Designing a minibinder for a Parasutterella LysR family protein

The target is a LysR family transcriptional regulator substrate-binding protein from Parasutterella.

Target sequence: MQKFTAQYPHVHFEIYSADSDDLKRSMDENKLDLAILLEPVESAKYDKTSIPAKDRWGLVVRKADFPSDRKEMTFSEVVATPLILPRRFIVLEEISSWLEVSDKDLKVAAYHNLPSNALDLISSGMGALLCVEGSFTNRGKSGLRFVPITPERVSGHVAVKKKKSYR

Starting minibinder: SEIITITLRVRSRKTGRIVEIEITIDLDDGSATVRYLDDDDDPEAIAAAVSAIAQAILGRPPDDAEFAIRIDI

Folding the sequences together gives this model.
Amino acid sequence: MQKFTAQYPHVHFEIYSADSDDLKRSMDENKLDLAILLEPVESAKYDKTSIPAKDRWGLVVRKADFPSDRKEMTFSEVVATPLILPRRFIVLEEISSWLEVSDKDLKVAAYHNLPSNALDLISSGMGALLCVEGSFTNRGKSGLRFVPITPERVSGHVAVKKKKSYR
Amino acid sequence: SEIITITLRVRSRKTGRIVEIEITIDLDDGSATVRYLDDDDDPEAIAAAVSAIAQAILGRPPDDAEFAIRIDI
Repeated sequence: MQKFTAQYPHVHFEIYSADSDDLKRSMDENKLDLAILLEPVESAKYDKTSIPAKDRWGLVVRKADFPSDRKEMTFSEVVATPLILPRRFIVLEEISSWLEVSDKDLKVAAYHNLPSNALDLISSGMGALLCVEGSFTNRGKSGLRFVPITPERVSGHVAVKKKKSYR
Repeated sequence: SEIITITLRVRSRKTGRIVEIEITIDLDDGSATVRYLDDDDDPEAIAAAVSAIAQAILGRPPDDAEFAIRIDI
């Protein structure tokens, strides 16, 4: 934030990180000009542009629980693991569909509103964080690693803004 | 070549007016161009804003996979 503003002193930016529900609410309140949202997301009320980049899903785990020779995690292994899950219902339905289970078959350790808030919970042994790789890559904590799920599952992003005046 | 086009209404810090800008980002080479829909604003400030938005879209979000921006130019 500070570094970005110093590079472009003629432009004033305020950058907000939150889940899609919070960002959409702030957009509706005219507090934001542009939001980048992770799919799946209900976005019909906005003008949107799809971003053709995909981010793969996986688990952030303690390295002690998953040796470095493990390259991927199967759906059966995911279902058997205590999970820290995103709170958004549309995302939870997508996950349950991939895993071909009901949400009652998942071992839920916690729900989070932002994956970055969950990193200390993983370190404490509460469970594994189910997220897209991008939520972890630049926030890696010593002793944690990302393990993609197999078969591969990915999500994209959409750039959204409010439609013109609408009554 | 894959191209993203986004139209935004942003507030000019210089004039206080709402300026409509069209940003085109070429995903293959990371270049961005701007077309002003109003011609009475600061072109250097708009170009800097376009470059910053392109970098944010092409790069990783600061905190998570989702983020949003409020912009004054």

Structures and binding effects alike come from computation, not measurement.

Is the binder mutant R9->K an improvement over the starting design? No, it is predicted to be on par. R9, on the binder's first strand, sits near the like-charged target K164. Lysine packs against K164 but keeps the positive charge, which may be why little changes. The starting sequence remains the working design.

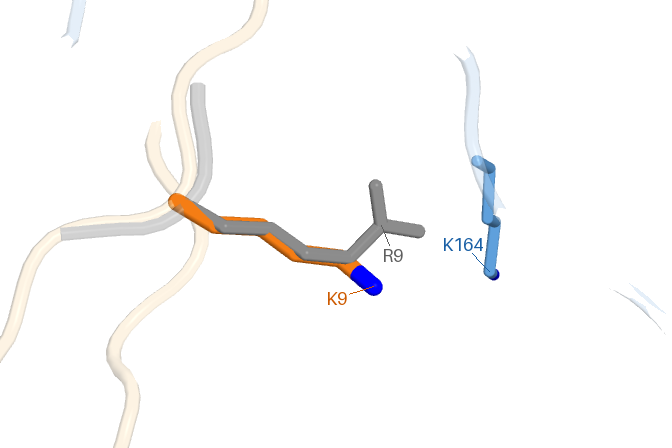
R9->K beside target K164, with the old side chain gray, the new one orange and the target residue blue. These views use one predicted model apiece and draw its polar contacts as dashes; the text goes by what most predictions agree on, which may be fewer bonds.

Is the mutant with D64->Q and E66->K worse at binding? Yes, it is predicted to be worse. In this binder loop, D64 hydrogen-bonds to target S116, while E66 hydrogen-bonds to target S20 and L38 and forms a salt bridge with R88. The mutant has no reliable pose. Reversing a charge near an arginine is a plausible cause, though either substitution could contribute. Both are dropped.

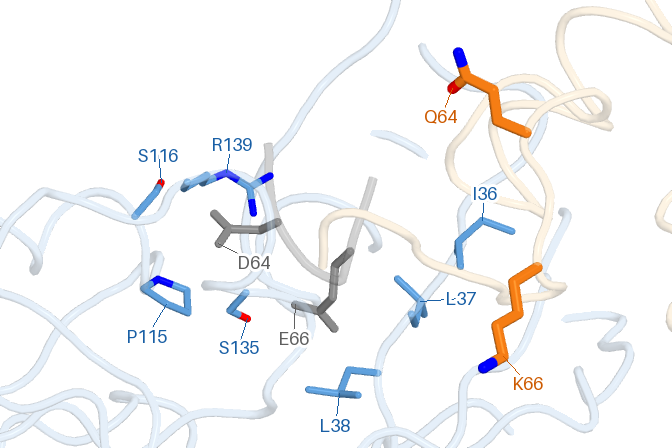
E66->K and D64->Q laid onto the earlier pose, with target L37, L38 and S116.

Are P62->Y and I71->W likely to reinforce the interaction? No, they are expected to undermine it. Binder loop residue P62 has no steady contact, but I71, on the fourth strand, rests against target F13 and hydrogen-bonds through its backbone to D33. Tryptophan may be too bulky there, although the mutant's placement is too uncertain to tell. Neither is kept.

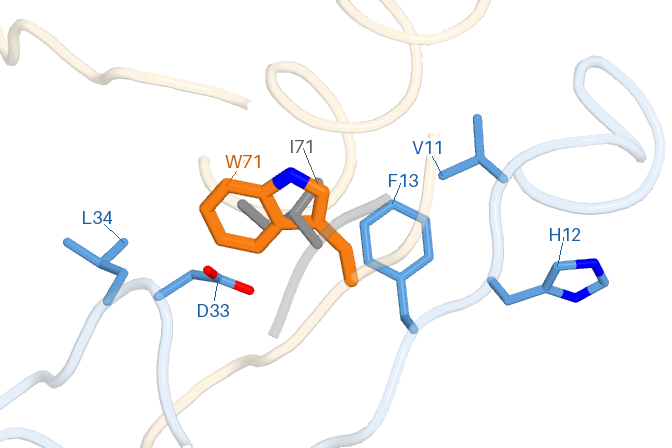
I71->W with target F13, D33 and L34.

Is the mutant with E2->Q and E66->P a poorer binder? Yes, it is modelled as poorer, and is discarded. Binder E2 lies against target P52, and E66 immediately precedes the fourth strand. Proline cannot make glutamate's side-chain hydrogen bonds and might distort the approach to that strand, but no dependable pose emerges to check this.

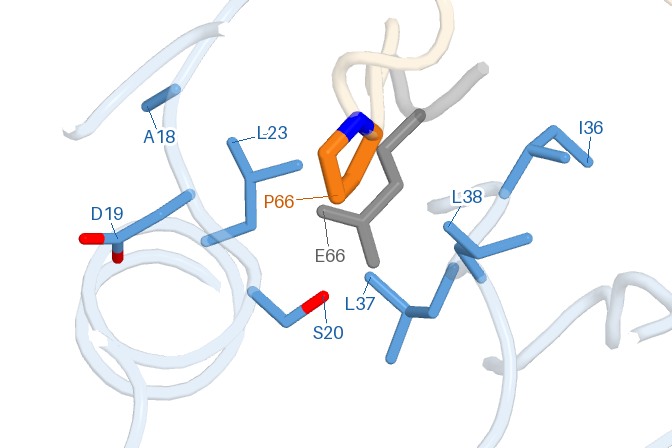
E66->P with target S20, L37 and L38.

What is the verdict on A52->G with A68->G? Favorable: predicted binding goes up. In the binder's helix, A52 packs against target F4, Y8 and F13, whereas glycine only grazes F13. On the fourth strand, G68 keeps its backbone pairing with target Y16 but gives up L23, L32 and A35. Removing methyl groups may let the binder settle differently, and its I57 now reaches target I36. Both glycines enter the working design.

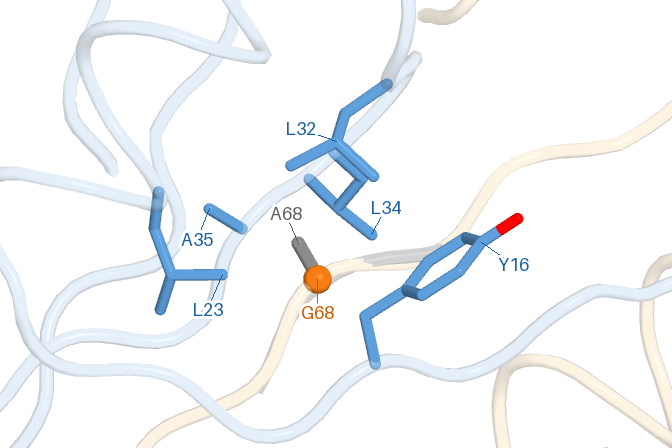
A68->G with target Y16, L23, L32 and A35.

If we make V10->I and D63->N, do we lose affinity? No, we are predicted to gain it. Binder position 10, on the first strand, has no steady contact either way. Loop position 63 trades a backbone hydrogen bond to target R139 for a hydrogen bond to target S17. A neutral amide may suit this spot, but the two effects cannot be separated. Both carry forward.

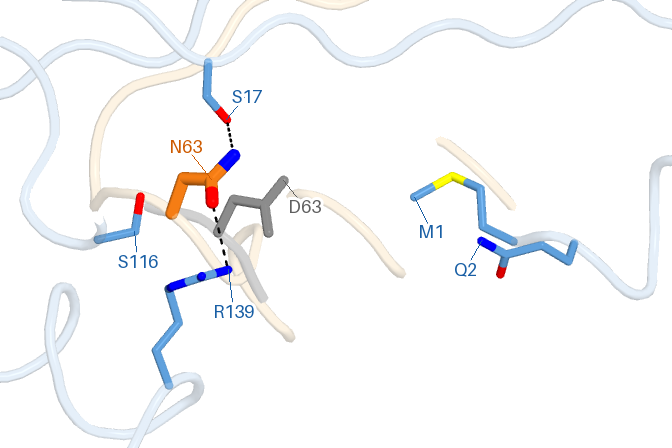
D63->N with target S17, S116 and R139.

Do D64->L and A65->Q improve on the working design? No, they are a predicted step backward. Binder D64 packs against target L114 and P115, while leucine merely brushes G134. Glutamine, like the alanine it replaces, makes only glancing contacts. Backbone hydrogen bonds from binder G59 and R60 to target N138 also vanish, suggesting a disturbed loop. The pair is dropped.

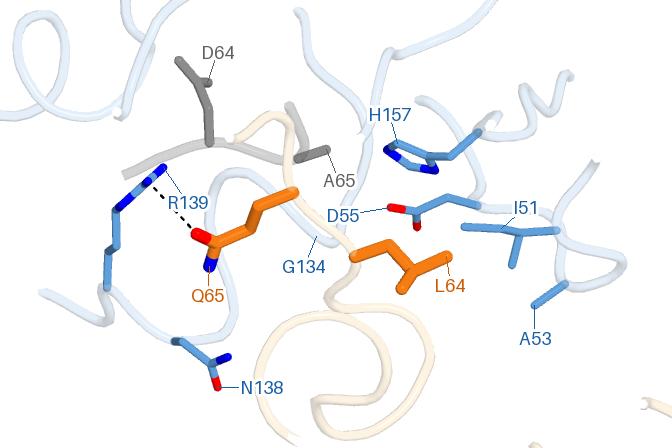
A65->Q and D64->L with target G134, N138 and H157.

Is the mutant with A45->I and D64->L worse at binding? Yes, it is computed to be worse, and is set aside. Binder helix position 45 only skims target H10 and V11 with either residue. Leucine 64 moves from target L114 and P115 to S17, and the same bonds to N138 disappear. The repetition suggests, without proving, that leucine unsettles this loop.

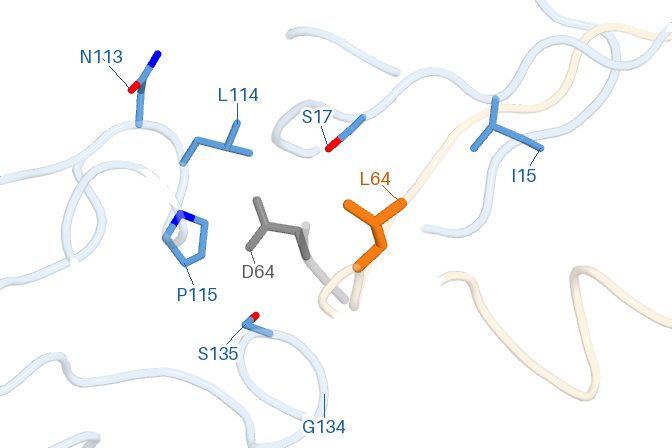
D64->L with target S17, L114 and P115.

Are E66->D and I73->V likely to reinforce the interaction? No, they are predicted to undermine it severely. Aspartate keeps the charge and still contacts target S20, L37 and L38, while the binder's last residue stays peripheral. The bonds to target N138 are lost again. Perhaps the shorter acid pulls the loop out of position to reach its partners. Neither substitution stays.

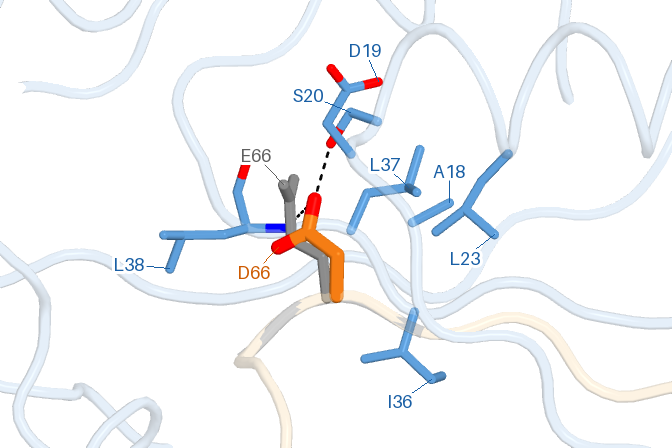
E66->D with target S20, L37 and L38.

Do I4->R and D42->E make a poorer binder? Yes, a far poorer one in the prediction. On the binder's first strand, I4 packs against target I51, whereas arginine lies against T49. Binder loop position 42 has no lasting contact in either form. Swapping a hydrophobic contact for a charged side chain is the likelier cost. The working design is unchanged.

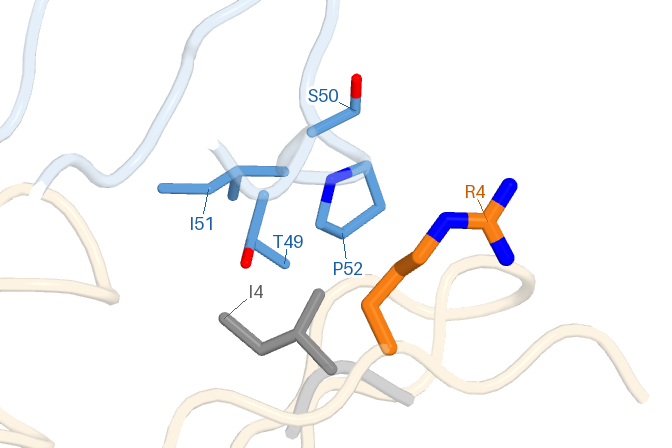
I4->R with target T49, I51 and P52.

How should we judge L8->Y with I57->F? Unfavorably: predicted binding falls sharply. Binder L8, on the first strand, meets target L34, and I57, in the helix, meets target I36. Larger aromatic rings may overcrowd these aliphatic contacts, but the mutant cannot be placed reliably. Both are rejected.

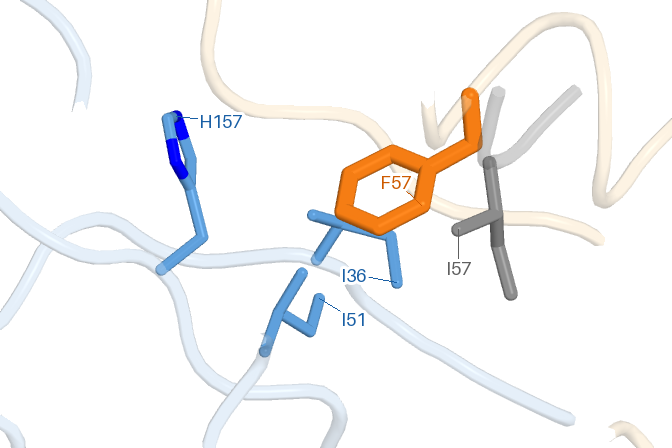
I57->F with target I36, I51 and H157.

If we make N63->Q and E66->L, do we lose affinity? Yes, predicted affinity drops steeply, and neither is kept. Glutamine lengthens the binder side chain that bonds to target S17, and leucine removes the carboxylate that bonds to the backbone of target L38. With no trustworthy pose, the loss of polar anchoring is only a plausible explanation.

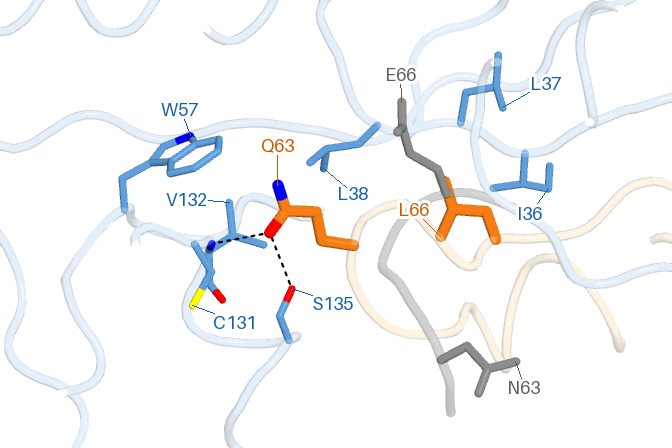
E66->L and N63->Q with target I36, L37 and L38.

Is the mutant with E44->A and P61->H an improvement? No, it is modelled as about level. Binder helix residue A44 gains contact with target Y8. In the loop, H61 packs against target I15, which proline hardly reached, and its backbone bonds to target N138 as binder R60 lets go. These gains bring no clear benefit, so the working design stands.

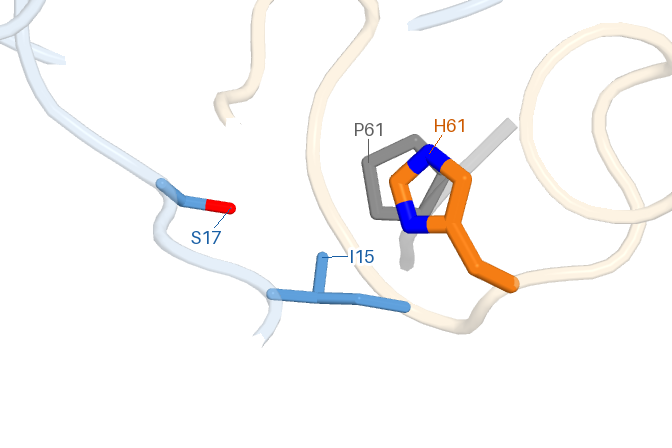
P61->H with target I15 and S17.

Is the mutant with L27->F and P61->Y worse at binding? No, it is predicted to be better. Binder loop residue F27 adds target I51 to leucine's contact with P52, Y61 settles against target I15, and binder I4 also gains P52. The rings probably cover these hydrophobic patches more fully, though their separate contributions are unknown. Both join the working design.

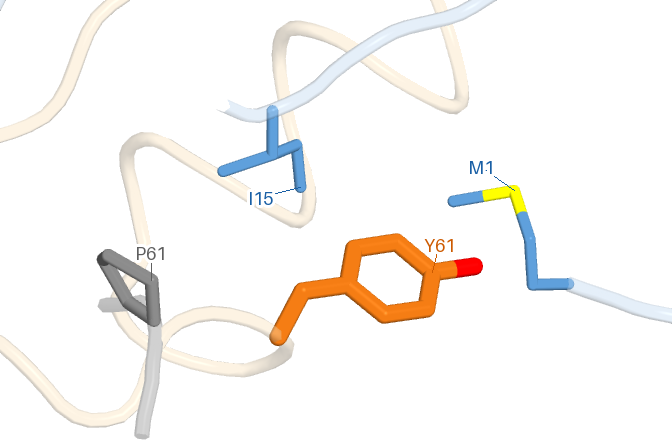
P61->Y with target M1 and I15, the old binder laid onto the new pose.

Are N63->D and E66->K likely to reinforce the interaction? No, they are expected to weaken it. Binder N63 now makes a backbone hydrogen bond to target R139, which aspartate loses. Lysine 66 still touches target L38, but gives up the hydrogen bond there and the packing against S20 and L37. Its amine cannot accept a hydrogen bond as glutamate does, which may contribute. Both are dropped.

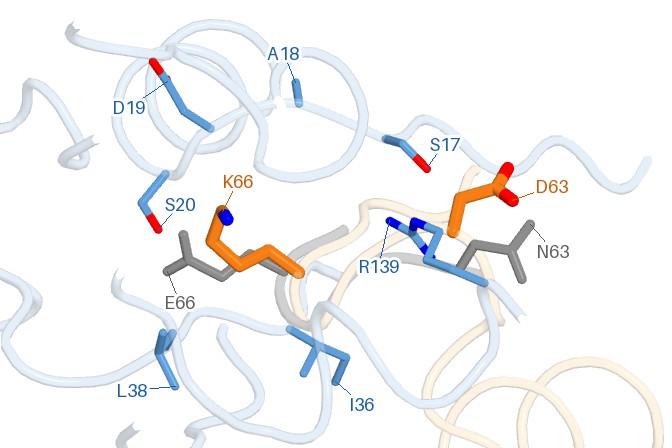
E66->K and N63->D with target S20, L38 and R139.

Do A48->G and D64->P make a poorer binder? No, a roughly equivalent one is predicted. Glycine loosens the binder helix's contact with target F4 and Y8. Proline stays against target S17 but loses aspartate's hydrogen bonds to S17 and S116. The contacts do not explain this tolerance, though a stiffer loop might compensate. The working design keeps A48 and D64.

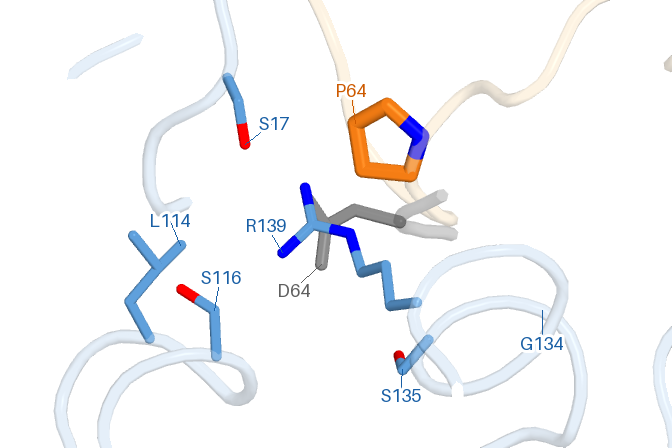
D64->P with target S17, L114 and S116.

What is the verdict on A49->F? Unfavorable: computed binding goes far down. This binder helix position only grazes target F13, before and after, so its contacts do not explain the loss. New contacts from binder S51 to target F4 and binder I53 to target L34 hint that the ring shifts the helix. Alanine stays.

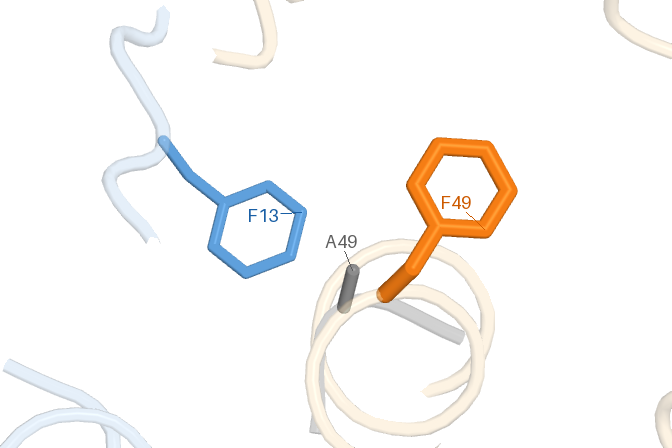
A49->F beside target F13.

If we make E2->R, do we lose affinity? No, predicted affinity rises. Near the binder's N-terminus, glutamate simply rests against target P52, whereas arginine donates a hydrogen bond to its backbone. That bond plausibly helps, as may new backbone bonds from binder P62 and D64 to target R139 and S17, respectively. The substitution is kept.

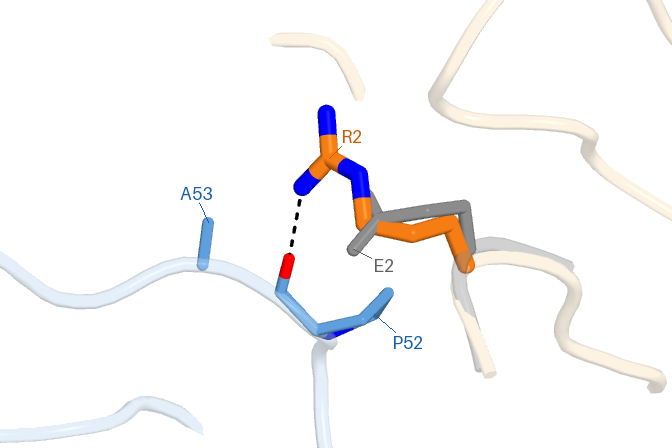
E2->R with target P52 and A53.

The best design overall carries E2->R, V10->I, L27->F, A52->G, P61->Y, D63->N and A68->G. It is predicted to bind far better than the start, with a confidently modelled interface.

Final sequence: SRIITITLRIRSRKTGRIVEIEITIDFDDGSATVRYLDDDDDPEAIAAAVSGIAQAILGRYPNDAEFGIRIDI

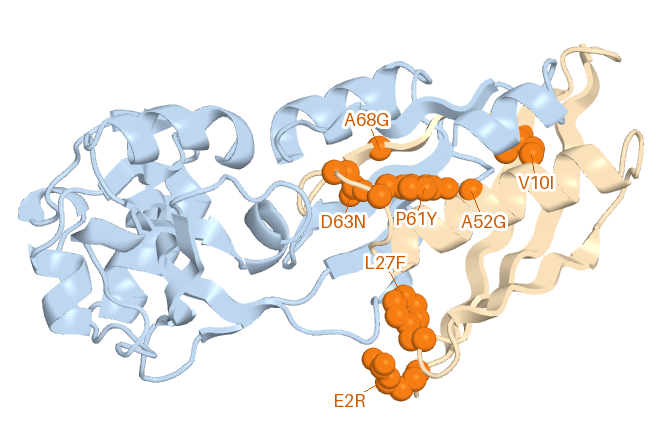
The final complex, with the target pale blue, the binder pale orange and side chains that differ from the start as orange spheres.

The predictions favor a binder whose strand at positions 67 to 72 pairs backbone to backbone with target H12, E14 and Y16 on one side and D33, L34 and I36 on the other. Hydrophobic binder residues F67, I69 and I71 pack alongside these bonds. In the preceding loop, position 66 favors glutamate: every mutant replacing it fares worse, even with aspartate, though each carries a second substitution. Aspartate suits position 64, where proline appears tolerable and both leucine mutants lose ground.

Around that core, the predictions favor aliphatic side chains at binder positions 4, 8 and 57, and arginine at 2. Other gains come as pairs: glycines at 52 and 68, isoleucine at 10 with asparagine at 63, and aromatic rings at 27 and 61 over target I51, P52 and I15. They argue against phenylalanine at binder position 49 and, less directly, against arginine at 4 or large rings at 8, 57 and 71.